# Shaping a minibinder against a PIN domain-containing protein

The binder covers a surface of helices and loops on its target, a PIN domain-containing protein from Cyanophyceae. Leucine, methionine and tryptophan side chains lie there among charged groups and exposed backbone.

The target sequence is: MTAEPRVVLDACVLIPQYLRDTLLSIAWRGLYSPYWSKLILEETTRNLINRYNITSIKALNPVETMKAAFPEAMIEVPSGLIELMTNDLKDRHVLATAVMAKANLILTNNLPDFSLSALEIWGIKAQSPDTFLSHLFDEYPEEIKFSLNRQVEKYKNPQKSLAELLEFLDKKANLSNFCQKITKIL

The starting design, a helical minibinder of 93 residues, is: MREEEEREALEAIIAQLDKIFEKVLKRREEAEKKGEDPDPFSESLFTDDDWEALEDAIERLEAIASRDGLSPRSRPLARSLFRLIRRIFGLRR

A model of the two together, with the target as the first chain:
């Protein structure tokens, strides 16, 4: 009966395809509640276009699929609230999103941009995806395993095994502790 | 039309909050210049006028929500604004 964590997803964890897929598949199963803002999704879209040459055509943009799958995840943020945040200037909109969402956690690879002093007055923490997913696996190992198997079943061209997904997550998404935990129980 | 009126009312509440937040930011900056180190979000940064404006904002938000319910597109914003304003009132102990 424990309430699921309320987690703001920074753009940097949404940009890599397999990390994004892993995080959202787990959210879809109800293990945590994801949140984002228009600014977070716009940053994600810009990076997908610029780094991966993905078109902004609605059917090809994963951001449109995310919005459809998680309609309650979109948080509108007053611009004045952003200005009151005290973390790194470029990421204040992410912290303000977490304040508006009453989130427990910001998930990011840019931890230095979310100083402890800036976050603790709001009762919010920042974690890396590796740390967060490792903790979820400790709590829900079978649900995480099931979610990963469902994720790999969706990859068709090319098809991927679970081992291949874990290799990508370990090497490309910095999920080494998470992947190690899963490998121990295969 | 009803959904558009809801959005306009919610946006007016946001604009009112942004005015308050701008003043709070200026007072925080002024305190920092004096060598004080206030919490960036504390009761001391709000005046009696700000508290009155916040009470007006929450009353308007309640009026919007008490009708036939908020549209699905307005409900998340209204809930976030309720939470934010309640958190600000929680600074007053």
């Amino acid at each position: 009966m424990t309430a699921e964590p309320r987690v703001v997803l920074d753009a940097c964890v949404l940009i890599p395809q397999y990390l994004r897929d892993t995080l959202l598949s787990i959210a879809w199963r109800g293990l945590y509640s994801p949140y984002w803002s228009k600014l977070i999704l716009e940053e994600t879209t810009r990076n997908l276009i610029n780094r991966y040459n993905i078109t902004s055509i609605k059917a090809l943009n994963p951001v449109e699929t995310m919005k459809a799958a998680f309609p309650e995840a979109m948080i509108e943020v007053p611009s004045g609230l952003i200005e009151l945040m005290t973390n790194d200037l470029k990421d204040r909109h992410v912290l303000a999103t977490a304040v508006m969402a009453k989130a427990n956690l910001i998930l990011t690879n840019n931890l230095p941009d979310f100083s402890l002093s800036a976050l603790e007055i709001w009762g919010i923490k920042a974690q890396s995806p590796d740390t967060f997913l490792s903790h979820l696996f400790d709590e829900y190992p079978e649900e995480i395993k099931f979610s990963l198997n469902r994720q790999v079943e969706k990859y068709k061209n090319p098809q991927k095994s679970l081992a291949e997904l874990l290799e990508f997550l370990d090497k490309k998404a910095n999920l080494s502790n998470f992947c190690q935990k899963i490998t121990k129980i295969l | 039309m009803r959904e558009e009126e809801e959005r306009e009312a919610l946006e007016a509440i946001i604009a009112q909050l942004d005015k308050i937040f701008e003043k709070v930011l200026k007072r925080r900056e002024e305190a920092e210049k004096k060598g004080e180190d206030p919490d960036p979000f504390s009761e001391s940064l709000f005046t009696d006028d700000d508290w009155e404006a916040l009470e007006d904002a929450i009353e308007r938000l309640e009026a919007i929500a008490s009708r036939d319910g908020l549209s699905p597109r307005s409900r998340p914003l209204a809930r976030s604004l309720f939470r934010l304003i309640r958190r600000i009132f929680g600074l007053r102990r």

All structures and outcomes here are computational predictions about the interface, not measurements. Each mutant is built on and compared with the baseline, the best design so far.

## Helix 1 contacts and the helix beyond

What happens with R7Y, D18Y and F41Y together? Binder Arg7 forms a salt bridge with target Glu76, Asp18 hydrogen-bonds to target Ser79 and the Gly80 backbone, and loop residue Phe41 rests against target Leu84 and Trp122. The mutant is predicted to bind far worse and has no reliable placement. Losing the charge pair or crowding the interface with tyrosines could be responsible.

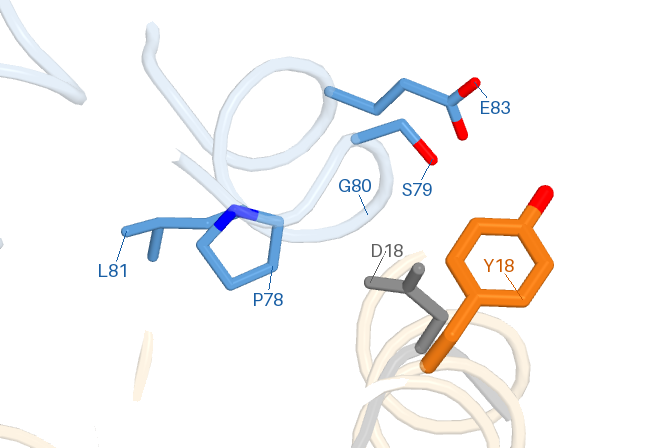
D18Y is overlaid on the baseline pose near target Ser79 and Gly80, with the old side chain gray, the new one orange and target residues blue. The close-ups each come from a single predicted structure, whose polar contacts are dashed; a bond that most other predictions lack is treated as absent in the text.

How about R7S, I14L and L81K? Besides the Arg7 salt bridge, these involve binder Ile14, which lies against target Pro78, and binder Leu81 in helix 3, which grazes target Met100. Predicted binding is much worse, and the binder's position is uncertain. Serine cannot keep the salt bridge, and lysine may be unwelcome beside a nonpolar methionine.

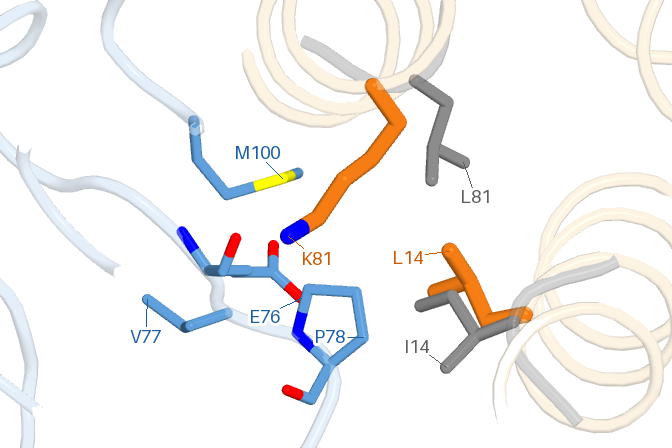
L81K and I14L are overlaid on the baseline pose near target Pro78 and Met100.

What does I58A do? Binder Ile58 sits in helix 2 and makes no lasting contact with the target. This mutant is predicted to bind better and becomes the baseline. Ala58 makes no lasting contact either, so the contacts at this position do not explain the gain.

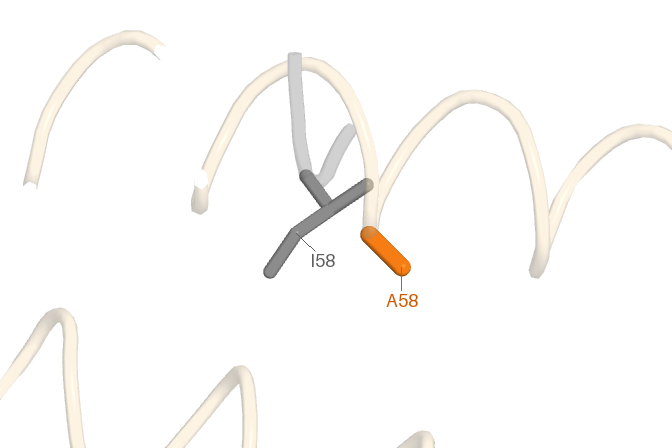
I58A is shown, with no target residue near enough to draw.

## Around target Leu81 and Met100

What follows from S66A with L84A? Binder Ser66 in helix 2 has no regular target partner, while binder Leu84 in helix 3 touches target Leu81 and Met100. The pair is predicted to bind far worse, with no dependable binding arrangement. Alanine probably leaves a gap between nonpolar surfaces, though a share for S66A cannot be excluded.

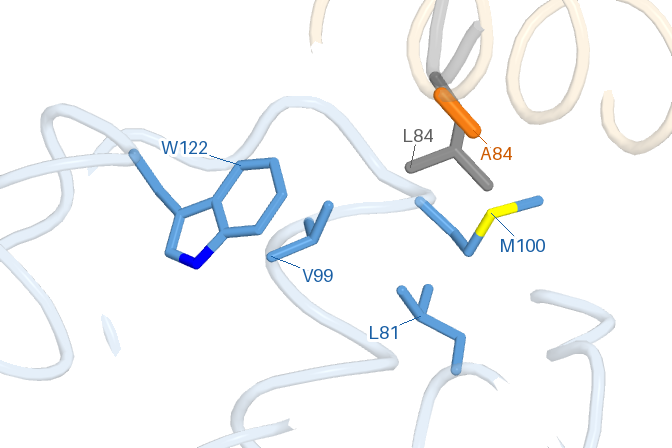
L84A is overlaid on the baseline pose near target Leu81, Met100 and Trp122.

And F21L, L77F and L84H? Binder Phe21 in helix 1 covers target Gly80, Leu81 and Leu84. In helix 3, binder Leu77 meets target Glu76, and binder Leu84 meets target Leu81 and Met100. The prediction is much worse binding, without a trustworthy pose. A smaller side chain at 21 and a polar one at 84 may both weaken hydrophobic packing.

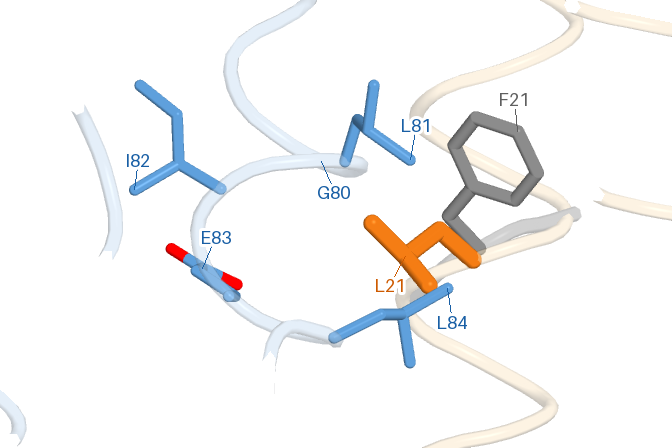
F21L is overlaid on the baseline pose near target Gly80, Leu81 and Leu84.

## Around target Leu84 and Thr86

What does P40Q do alone? Pro40, in a binder loop, leans on target Thr86. The mutant is predicted to bind far worse. Gln40 keeps no steady contact, binder Leu25 loses target Leu84, and binder Arg28 comes near the similarly charged target Arg92. Proline restricts the backbone, so it may hold this whole region in position.

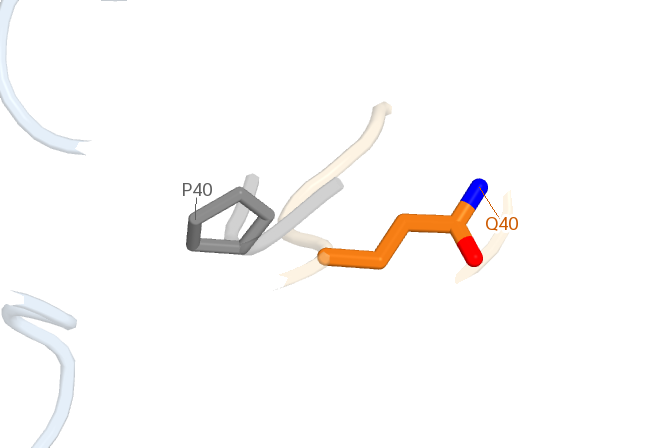
P40Q is shown with the old binder overlaid on the new pose and no target residue near enough to draw.

How does R28L fare? Binder Arg28 in helix 1 both packs against target Leu84 and hydrogen-bonds to its backbone. This single change is predicted to make binding much worse. Leu28 keeps neither interaction, probably because it is shorter and its side chain has no hydrogen-bond donor.

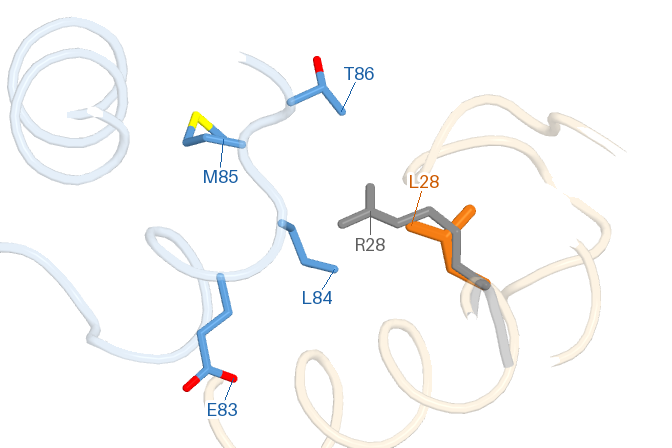
R28L is shown near target Glu83, Leu84, Met85 and Thr86.

What about L25Q, R28H and L81F? Binder Leu25 and Arg28 both contact target Leu84, and in this baseline binder Leu81 rests on target Met100. The mutant is predicted to bind far worse, and its new contacts cannot be read reliably. Losing arginine's reach is a plausible cause, given R28L, but the other changes may contribute.

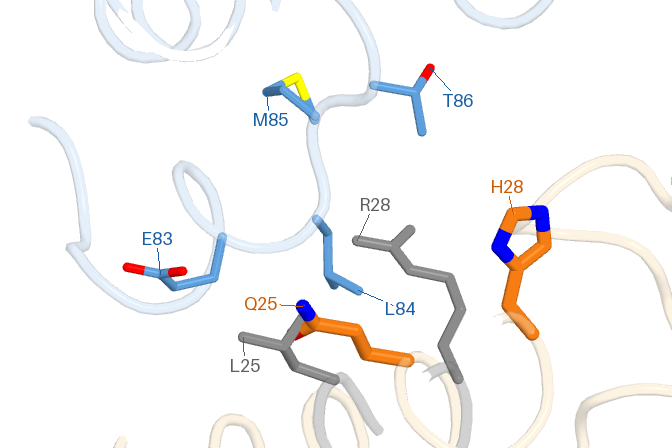
R28H and L25Q are shown near target Glu83, Leu84 and Thr86.

What if V24I and L25H accompany P40Q? Binder Val24 and Leu25 touch target Leu84, and Pro40 touches target Thr86. Predicted binding is far worse. Ile24 keeps its partner, and His25 shifts to target Glu83, packing against it and bonding to its backbone. Gln40 again lacks contact, and binder Ser80 stops packing against target Met100. The new hydrogen bond apparently cannot offset the losses, among which the proline is a likely factor.

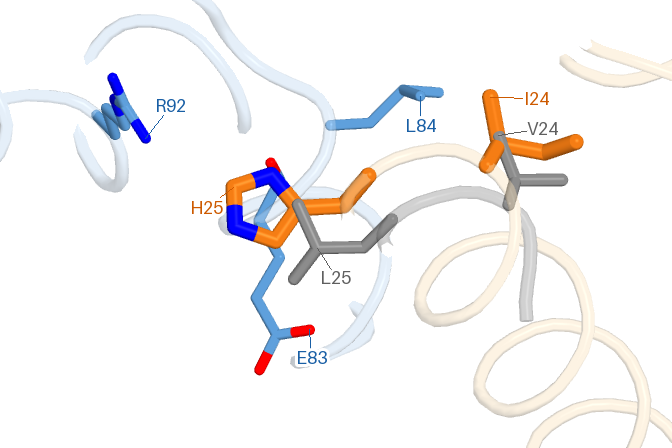
L25H and V24I are shown near target Glu83, Leu84 and Arg92.

## The face of helix 3

What comes of S80W with R87H? Binder Ser80 touches target Met100 and bonds to its backbone, while Arg87 bonds to the backbone of target Ile121 and lies against Trp122. The mutant is predicted to bind much worse and finds no convincing position. Tryptophan may be too bulky here, and histidine too short to replace arginine.

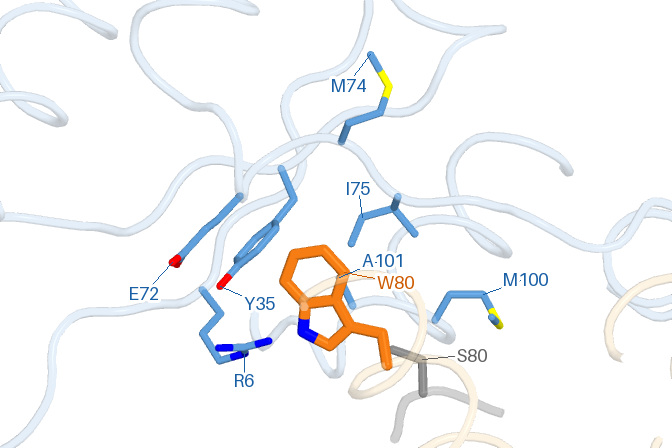
S80W is shown near target Arg6, Glu72, Ile75 and Met100.

How do P76R and L91F fare? Neither Pro76 nor Leu91, both in the binder's helix 3, touches the target consistently. Together the changes are predicted to improve binding, and both enter the baseline. Arg76 now packs against target Glu72, and Phe91 against target Trp122. A positive side chain near a glutamate and an aromatic ring beside a tryptophan could each help, but neither change is tested alone.

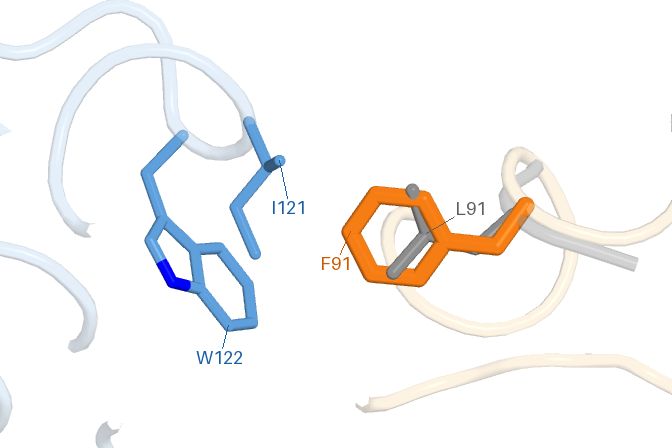
L91F is shown near target Ile121 and Trp122.

What happens with F21N and R76Y? Binder Phe21 spans target Gly80, Leu81 and Leu84, and Arg76 meets target Glu72. This mutant is predicted to bind far worse, with its placement unresolved. Small, polar asparagine seems a poor match for the leucines, although losing Arg76 may also matter.

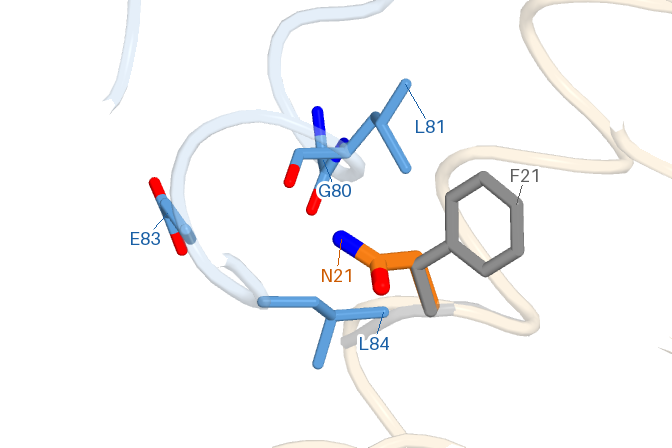
F21N is overlaid on the baseline pose near target Gly80, Leu81 and Leu84.

And F21G, R83Q and R87N? Binder Phe21 covers the same patch, Arg83 sits near the positive target Arg6, and Arg87 bonds to the backbone of target Ile121 and Trp122 while resting on the latter. Much worse binding is predicted, and no reliable complex emerges. Any relief of charge repulsion is probably outweighed by removing the ring at 21 or shortening residue 87.

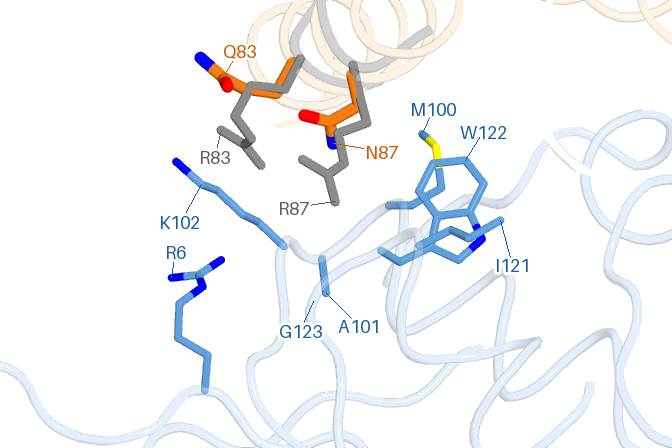
R87N and R83Q are overlaid on the baseline pose near target Arg6, Ile121 and Trp122.

What do R28H, L77K and F91M do? Binder Arg28 holds target Leu84, Leu77 touches target Glu76, and Phe91 touches target Trp122. The mutant is predicted to bind far worse, in a pose too uncertain to interpret. The result fits the other replacements of Arg28 without singling that change out.

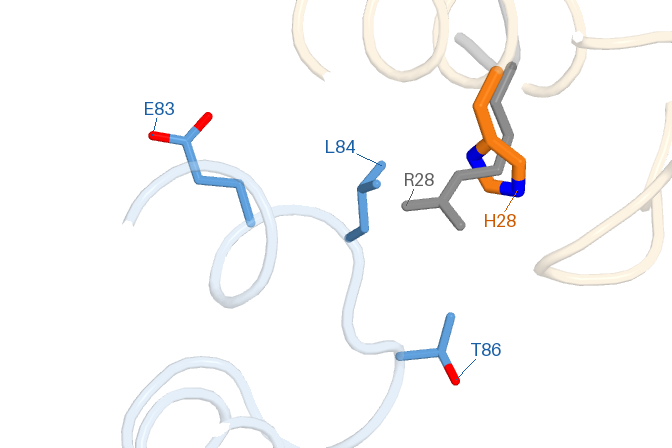
R28H is overlaid on the baseline pose near target Glu83, Leu84 and Thr86.

## Target Ser79 and the interface margins

What about D18N with I20V in helix 1? Binder Asp18 bonds to target Ser79 and the Gly80 backbone and also packs against Gly80, while Ile20 has no steady partner. The mutant is predicted to bind about as well, so the baseline stays. Asn18 keeps both hydrogen bonds, which suggests that they need no negative charge. Binder Arg83 also gains a bond to the backbone of target Met100.

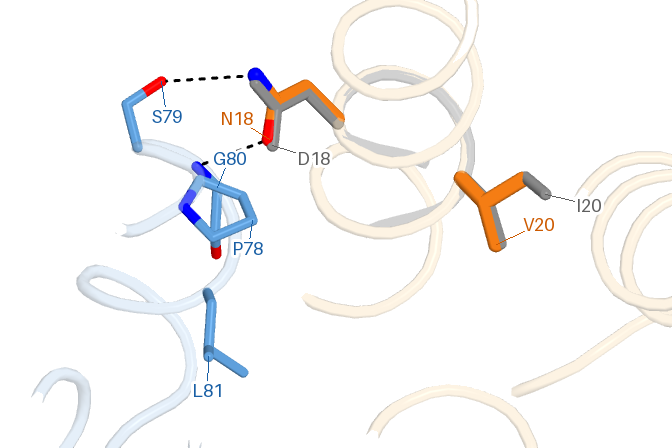
D18N and I20V are shown near target Pro78, Ser79 and Gly80.

What if D18N comes with D39S and R83S? Binder Asp18 engages target Ser79 and Gly80, loop residue Asp39 has no lasting contact, and Arg83 lies close to target Arg6. This mutant is predicted to bind better, and all three changes carry forward. Asn18 preserves the contacts, and Ser83 just brushes target Lys102. Binder Ser80 loses its packing against target Met100, and Arg87 its bond to target Ile121. Relief of repulsion between the arginines is a plausible reason for the gain, though R83S is not isolated.

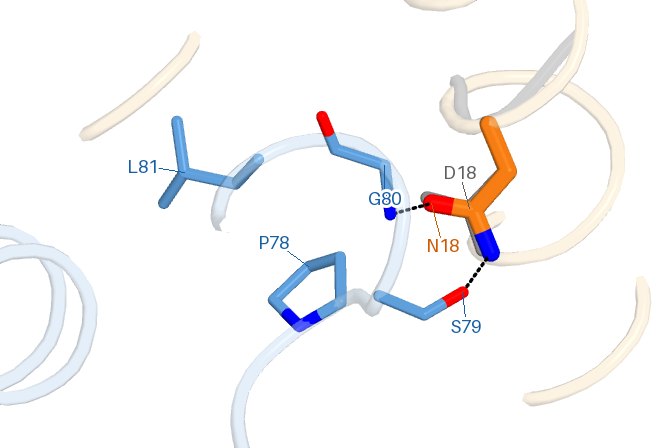
D18N is shown near target Ser79, Gly80 and Leu81.

What does F82L do? Binder Phe82 in helix 3 makes no consistent target contact. Predicted binding is essentially unchanged, and the baseline keeps phenylalanine. Leu82 also lacks a partner, which may explain the tolerance. Elsewhere, binder Ser80 regains packing against target Met100, while Asn18 loses packing against target Gly80.

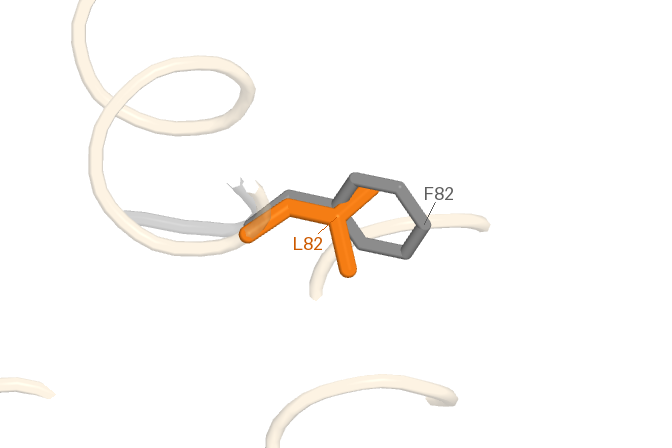
F82L is shown, with no target residue near enough to draw.

## The whole interface

The best design carries D18N, D39S, I58A, P76R, R83S and L91F. It is predicted to bind far better than the start, with a confidently modelled interface.

Its sequence is: MREEEEREALEAIIAQLNKIFEKVLKRREEAEKKGEDPSPFSESLFTDDDWEALEDAAERLEAIASRDGLSPRSRRLARSLFSLIRRIFGFRR

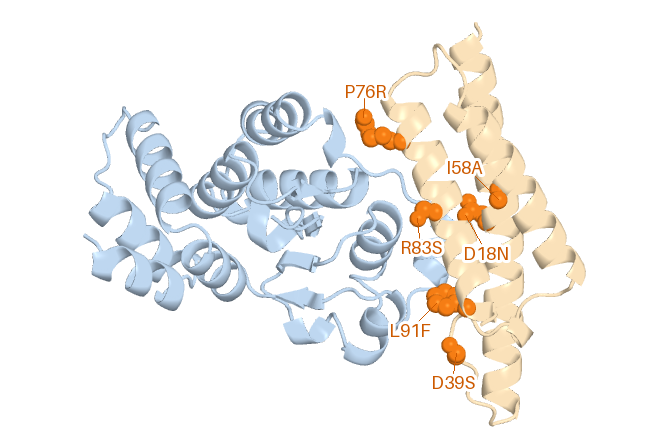
The final complex shows the target in pale blue and the binder in pale orange, with side chains that differ from the start as orange spheres.

The predictions favor nonpolar cover for target Leu81, Leu84, Met100 and Trp122. The binder supplies it through aromatic rings at 21, 41 and 91 and leucines at 25, 81 and 84. Around these, the favored design has polar partners: Arg7 and Arg73 for target Glu76, asparagine at 18 (aspartate makes the same bonds) for target Ser79 and Gly80, and Arg28, Ser80 and Arg87 for the target backbone.

The clearest evidence supports keeping binder Arg28 and Pro40, since each is replaced alone at a large predicted cost. Alanine is favored at 58 for reasons that remain unclear. More tentatively, the combined changes argue against small or polar residues at binder positions 21 and 84, bulk at 80, a shorter side chain at 87, and a positive charge at 83 beside target Arg6.